# Fitting a minibinder to Arcve_1934

A phenylalanine juts from a helix of the UPF0292 protein Arcve_1934, from Archaeoglobales, amid a mixture of greasy and charged side chains. This surface is the target for an 86-residue helical minibinder. Nothing here is measured: a model predicts every structure and every effect on binding.

The target, possibly one domain of the protein: MNLEEFFEFVEIIDELRVRAEEGAVIIVEGSKDVEALRELGVQGEILKASALPTPLIVDEVGAREVIILTDWDRRGEILEKDLVRKFSSWGITPDVRIRKRLFALISKEITSIENLSAYYFRVRDELGRKRI

The starting binder: SEEEEELKRKLKEIAKRVREVIKEGKKNEDYKKKLLETLDLYDEVFKAKYPISEASRLLAQAILRLAKGDFEEAKEILKEVEEKFL

The starting binder lays its second and third helices against the surface around that phenylalanine, the target's Phe7. Every mutation is in the binder, and each variant is built from, and compared with, the best design so far.

## 1. Position 47

Which tag fits Lys47 to Ile: better, worse or tie? Far better, by prediction, so it is kept. The lysine, on the second helix, makes no lasting contact, whereas isoleucine rests against the target's Arg17, Leu40 and Phe121. A greasy side chain probably suits this patch better than a positive charge beside arginine, even though the binder's Leu39 and Leu64 lose touch with the target's Phe7.

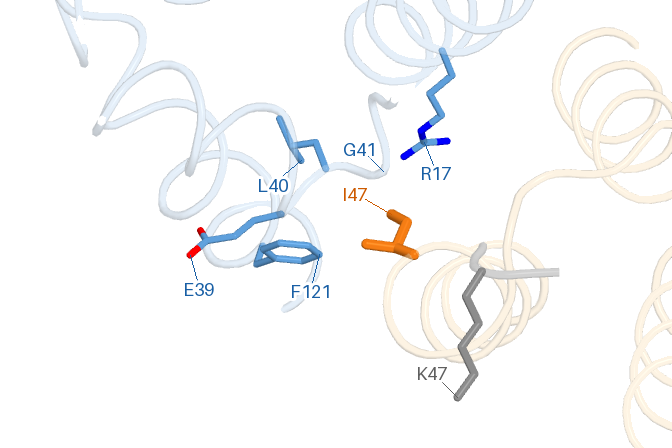
Lys47 to Ile near the target's Arg17, Leu40 and Phe121, with the old side chain gray, the new one orange and target residues blue. Each close-up shows one of several predicted models, with close polar atoms joined by dashes; the text follows the consensus of the predictions, so the two can differ.

## 2. Positions 35, 40 and 64

Are Leu35 to Gln, Asp40 to Arg and Leu64 to Glu a gain, a loss or a wash? A large predicted loss, with no reliable placement of the binder. Leu35 normally covers the target's Phe7, Asp40 pairs with its Arg124, and Leu64 lies across its Val10, Glu11 and Asp14. Lost nonpolar packing and two potential charge repulsions could all contribute.

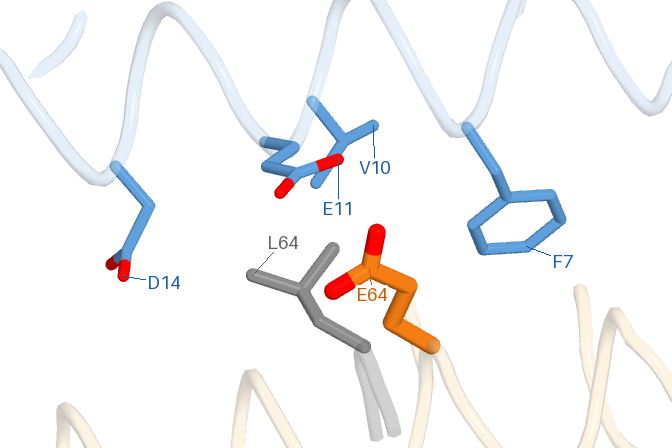
Leu64 to Glu beside the target's Phe7, Val10, Glu11 and Asp14.

## 3. Positions 32 and 46

Are Lys32 to Ala and Phe46 to His good or bad for binding? Good, the model says, and both are kept. Position 32 only grazes the target before and after, while histidine leans on the target's Arg17 where phenylalanine had no lasting contact. The binder's Glu29 and Asp30 also gain salt bridges to the target's Arg131. Neither mutation can be credited alone.

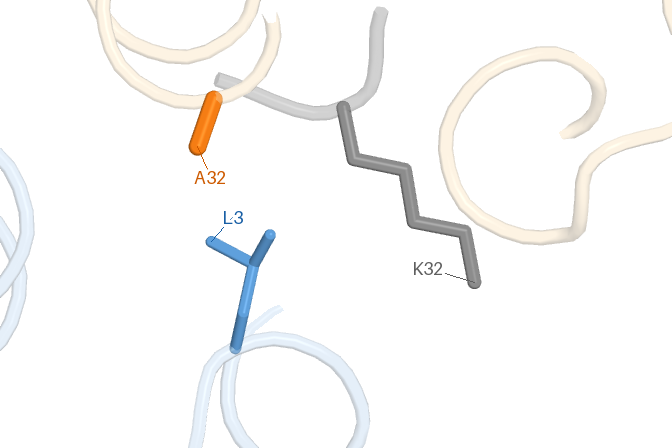
Lys32 to Ala beside the target's Leu3.

## 4. Positions 43, 47 and 50

Would Asp43 to Glu, Ile47 to Leu and Tyr50 to Ala be preferred over the best design so far? No, predicted binding is much worse. Glu43 retains aspartate's links to the target's Arg17, Tyr120 and Arg124, Leu47 still meets its Phe121, and position 50 stays marginal. These contacts hardly explain the drop, although both bridges to the target's Arg131 disappear.

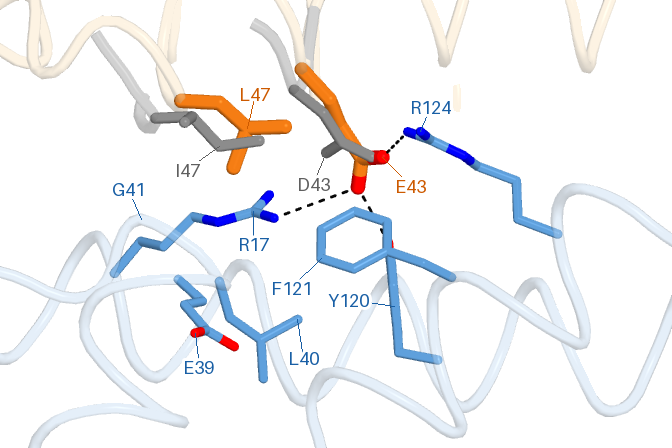
Asp43 to Glu and Ile47 to Leu among the target's Arg17, Leu40, Tyr120, Phe121 and Arg124.

## 5. Positions 21, 54 and 60

Do Val21 to Ile, Glu54 to Ser and Ala60 to Gly come out better, worse or tied? Better in the model, and all three carry forward. Positions 21 and 54 have no regular target contact, and position 60 merely brushes the target's Asp14 either way. The contacts leave the gain unexplained, especially as the bridges to the target's Arg131 are lost here too.

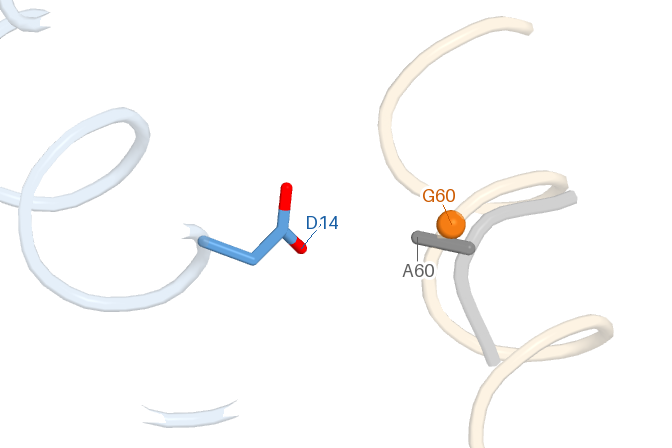
Ala60 to Gly beside the target's Asp14.

## 6. Positions 42, 52 and 68

Gain, loss or wash for Tyr42 to Lys, Ile52 to Leu and Lys68 to Gln? A large computed loss, and the binder shifts. Tyrosine presses on and hydrogen-bonds to the target's Asp14. Lysine forms a salt bridge there but brings positive charge close to the target's Arg17. Meanwhile, position 52 lets go of the target's Arg17 and Glu21, and position 68 of its Glu11.

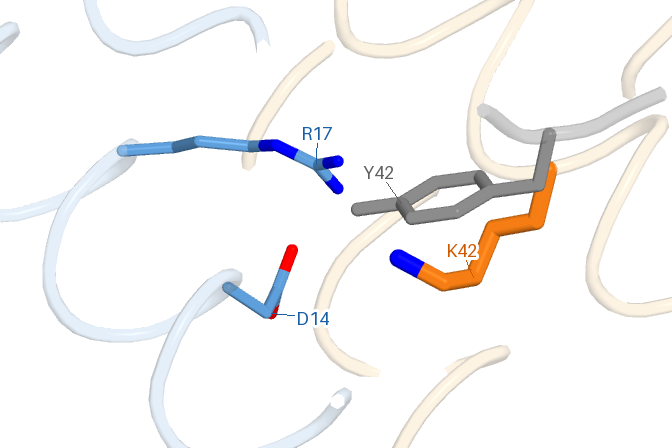
Tyr42 to Lys beside the target's Asp14 and Arg17.

## 7. Positions 45 and 67

Is Val45 to Ile with Ala67 to Gly good or bad for binding? Good, by prediction, so both stay. Position 45 remains out of contact. On the third helix, Ala67 rests on the target's Phe7, while glycine only skims it and the binder's Ile63 now meets the ring. Removing a methyl group may let the helix settle differently, though Ile45 could also contribute.

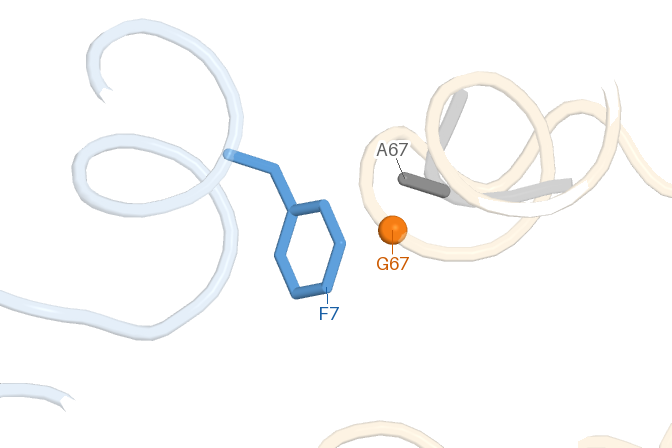
Ala67 to Gly beside the target's Phe7.

## 8. Positions 30 and 40

Would Asp30 to Trp with Asp40 to Tyr be preferred? No, the best design so far is predicted to bind far better. The aspartates' bridges to the target's Arg131 and Arg124 vanish. The binder docks differently, with Trp30 against the target's Val10, Ile13, Asp14 and Arg17, and Tyr40 out of contact. An impressive new contact need not mean a better interface.

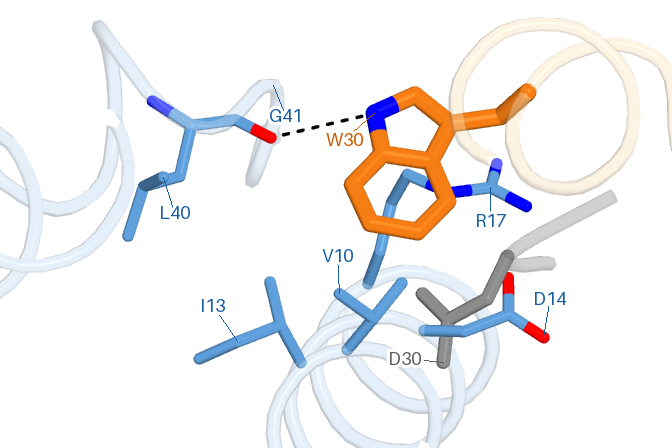
Asp30 to Trp near the target's Val10, Ile13, Asp14, Arg17 and Leu40.

## 9. Positions 49 and 67

Which tag suits Lys49 to Asn with Gly67 to Thr: better, worse or tie? Far worse, as modelled. Position 49 still touches the target's Gln43. Threonine presses on the target's Phe7, but the binder's Leu36 loses that ring, and its Leu39 loses the target's Phe6 and Arg124. A branched side chain at 67 may prop the interface open.

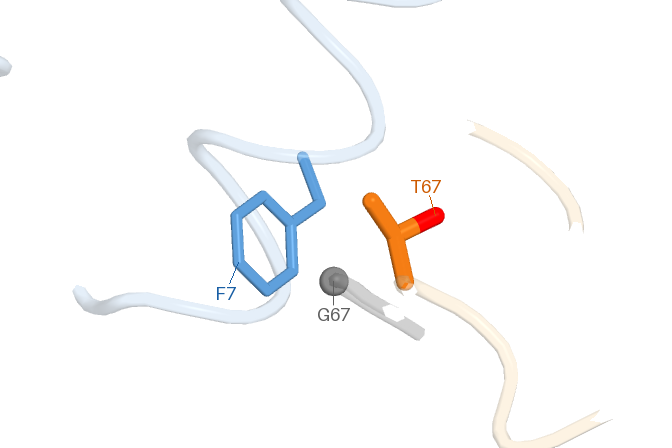
Gly67 to Thr beside the target's Phe7.

## 10. Positions 26, 42 and 46

Do Lys26 to Met, Tyr42 to Glu and His46 to Phe make a gain, a loss or a wash? A heavy predicted loss, with no dependable docking. Lys26 has no lasting target contact, and earlier designs docked with Phe46. Suspicion therefore falls on Glu42, which would replace a hydrogen bond to the target's Asp14 with a like charge.

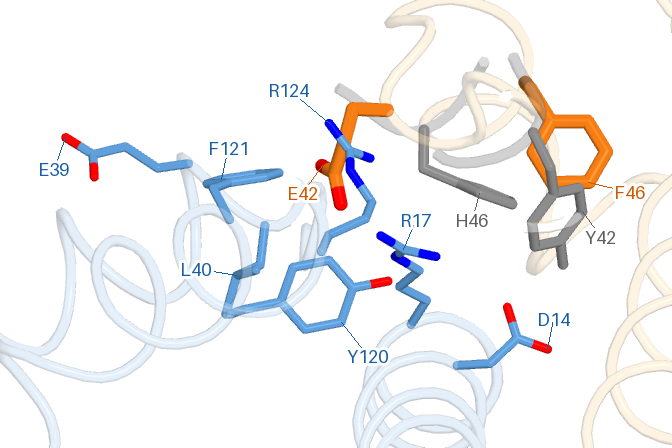
Tyr42 to Glu and His46 to Phe near the target's Asp14, Arg17 and Tyr120.

## 11. Position 63

Good or bad for binding: Ile63 to Ser? Very bad, according to the model, which cannot settle on a complex. Isoleucine lies against the target's Phe7. Small, polar serine probably leaves the ring poorly covered and may also loosen the binder's own helix packing.

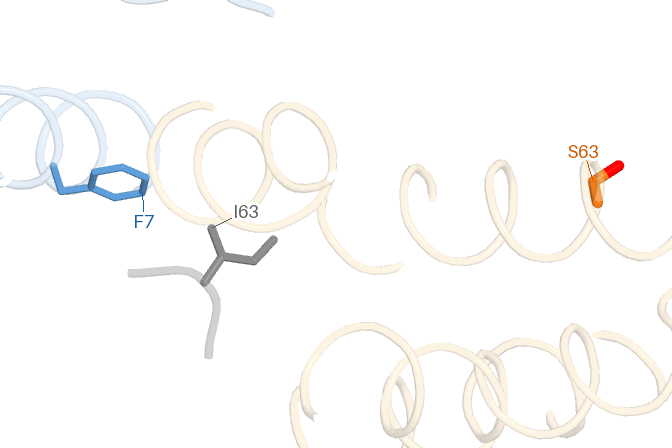
Ile63 to Ser beside the target's Phe7.

## 12. Positions 29 and 40

Would Glu29 to Val with Asp40 to Ile beat the best design so far? No, predicted binding is far poorer and the placement uncertain. The original acids pair with the target's Arg131 and Arg124, respectively, and nonpolar replacements cannot form either salt bridge.

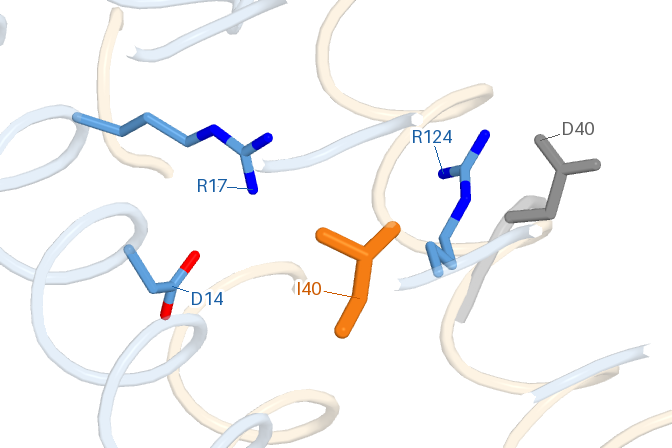
Asp40 to Ile near the target's Asp14, Arg17 and Arg124.

## 13. Positions 30 and 64

Better, worse or tie for Asp30 to Gln with Leu64 to Met? A predicted tie, so neither is adopted. Glutamine gives up the bridge to the target's Arg131. Methionine keeps leucine's contacts with the target's Val10 and Glu11 and also reaches its Asp14. Both changes seem tolerated, unless their effects cancel.

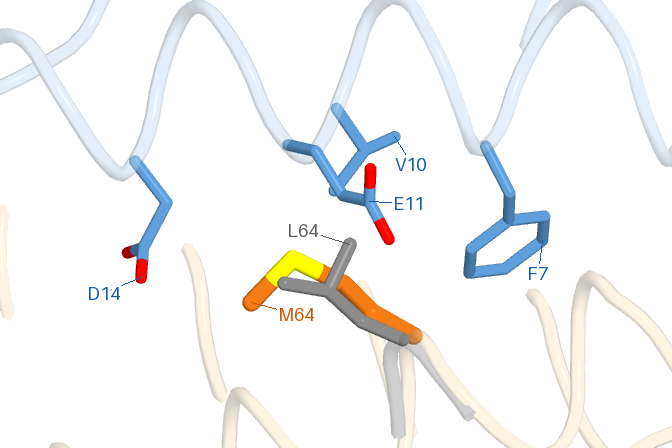
Leu64 to Met beside the target's Phe7, Val10, Glu11 and Asp14.

## 14. Positions 29 and 40

Is Glu29 to Val with Asp40 to Lys a gain, a loss or a wash? A large computed loss, without a trustworthy complex. Valine cannot bridge to the target's Arg131, and lysine would face its Arg124 with the same charge. Either mutation could be responsible.

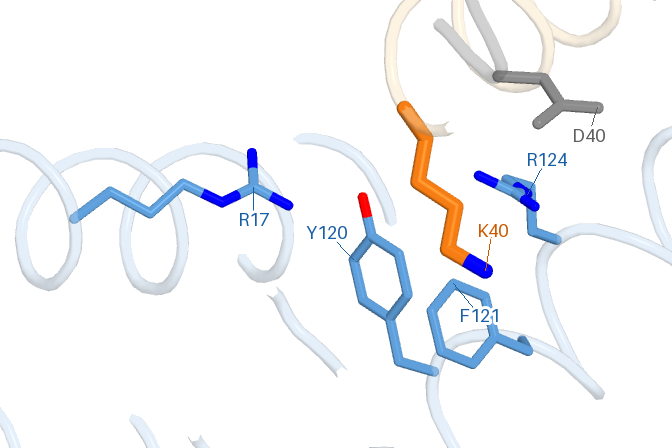
Asp40 to Lys near the target's Arg17, Tyr120 and Arg124.

## 15. Positions 28 and 63

Are Asn28 to Asp and Ile63 to Asn good or bad for binding? Bad, by prediction. Position 28 loses only a glancing touch on the target's Ile132, while Asn63 scarcely reaches its Phe7. Together with the serine variant, this suggests that position 63 needs nonpolar bulk.

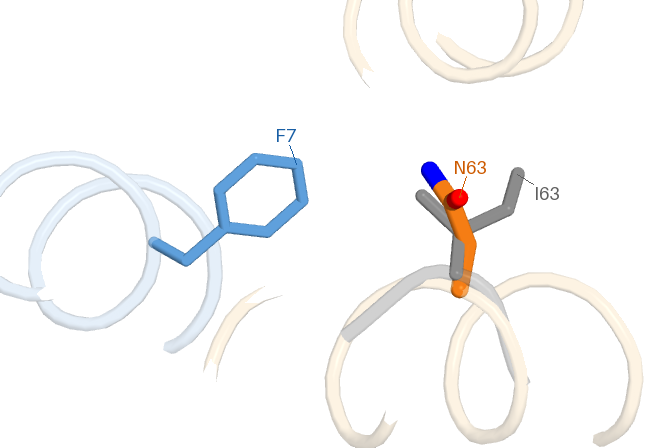
Ile63 to Asn beside the target's Phe7.

## 16. Positions 35 and 42

Would Leu35 to Ala with Tyr42 to Glu be preferred? No, the model strongly favors the best design so far and finds no convincing fit for this one. Alanine offers the target's Phe7 less surface than leucine, and glutamate again threatens to repel its Asp14.

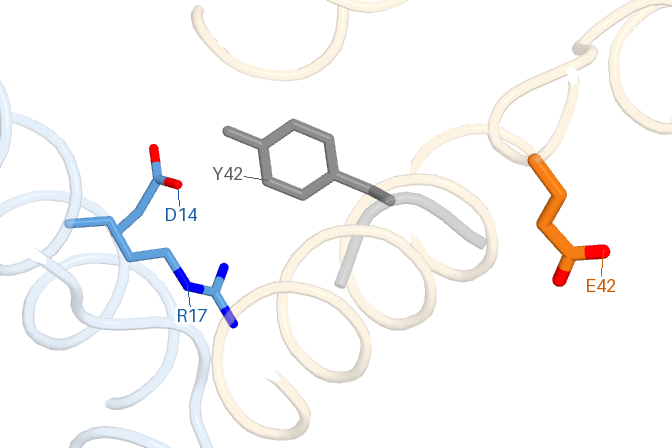
Tyr42 to Glu beside the target's Asp14 and Arg17.

## 17. Position 39

Which tag belongs on Leu39 to Gln: better, worse or tie? Far worse in the prediction, with no reliable docking. From the second helix, leucine touches the target's Phe6, Phe7, Val10 and Arg124. Burying an amide among these mostly greasy neighbors would probably leave its hydrogen-bonding groups unsatisfied.

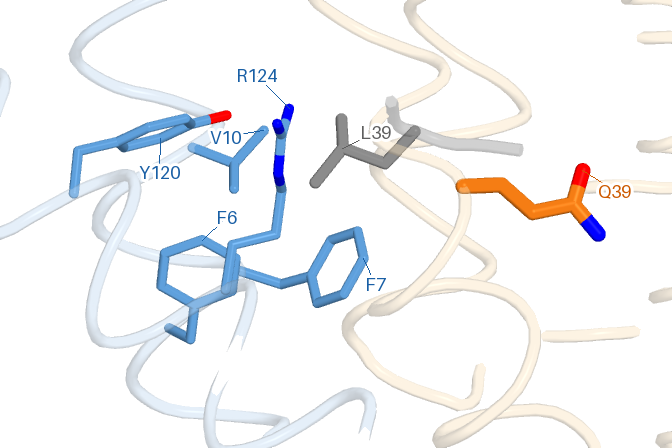
Leu39 to Gln among the target's Phe6, Phe7, Val10 and Arg124.

## 18. Position 29

Gain, loss or wash for Glu29 to Leu? A steep predicted loss, leaving the binder's placement unresolved. This loop glutamate bridges to the target's Arg131, but variant 5 improves without that bridge, so the loop may also simply suit a polar residue. Since a greasy residue here hurts by itself, variants 12 and 14 say little about Asp40.

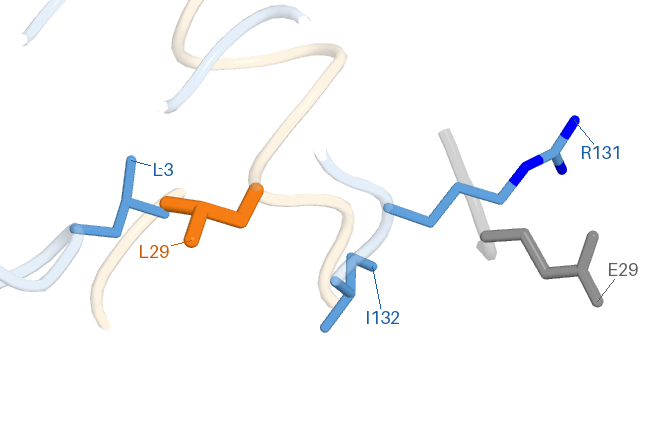
Glu29 to Leu near the target's Leu3, Arg131 and Ile132.

## 19. Positions 34, 43 and 68

Good or bad for binding: Lys34 to Phe, Asp43 to Phe and Lys68 to Arg? Bad, the model says. Position 34 stays out of contact, and Arg68 keeps the bridge to the target's Glu11 while adding one to its Glu8. Phe43 nestles against the target's Leu40, Tyr120 and Phe121, but forfeits aspartate's two arginine bridges and its hydrogen bond. The binder's Ile47 also loses the target's Phe121, so the added packing probably fails to compensate.

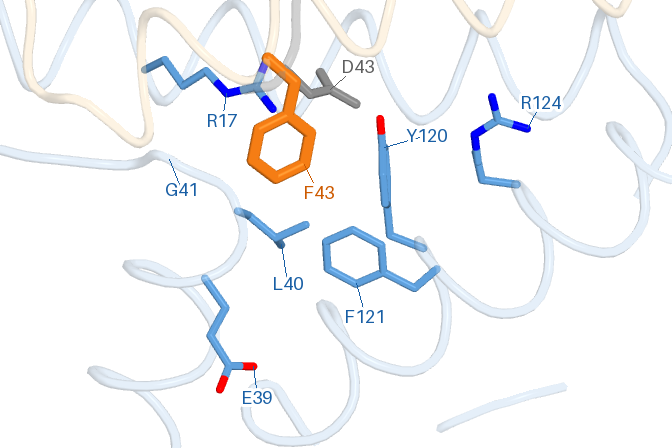
Asp43 to Phe among the target's Arg17, Leu40, Tyr120, Phe121 and Arg124.

## What this target wants

The best design overall is variant 7, predicted to bind far better than the start through a confidently modelled interface. It carries Val21 to Ile, Lys32 to Ala, Val45 to Ile, Phe46 to His, Lys47 to Ile, Glu54 to Ser, Ala60 to Gly and Ala67 to Gly.

Its sequence: SEEEEELKRKLKEIAKRVREIIKEGKKNEDYAKKLLETLDLYDEIHIAKYPISSASRLLGQAILRLGKGDFEEAKEILKEVEEKFL

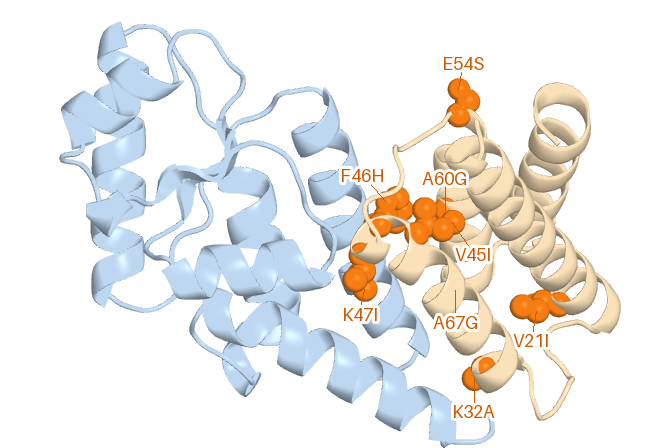
The final complex, with the target pale blue, the binder pale orange and side chains that differ from the start as orange spheres.

The predictions favor a nonpolar cluster around the target's Phe6, Phe7 and Val10, supplied by the binder's Leu35, Leu36, Leu39, Ile63 and Leu64, with glycine leaving room at 67. They also favor isoleucine at 47, against the target's Phe121. Single mutations give the clearest support for positions 39, 47 and 63.

Around that core, they favor complementary polar groups: the binder's Glu29 toward the target's Arg131, Asp40 and Asp43 toward its Arg124 and Arg17, Tyr42 toward its Asp14, and a positive charge at 68 toward its Glu11. Apart from Glu29, this evidence comes from combined mutations and is less certain. The predictions argue against polar side chains in the cluster, greasy replacements for the arginine-facing acids, and like charges facing each other.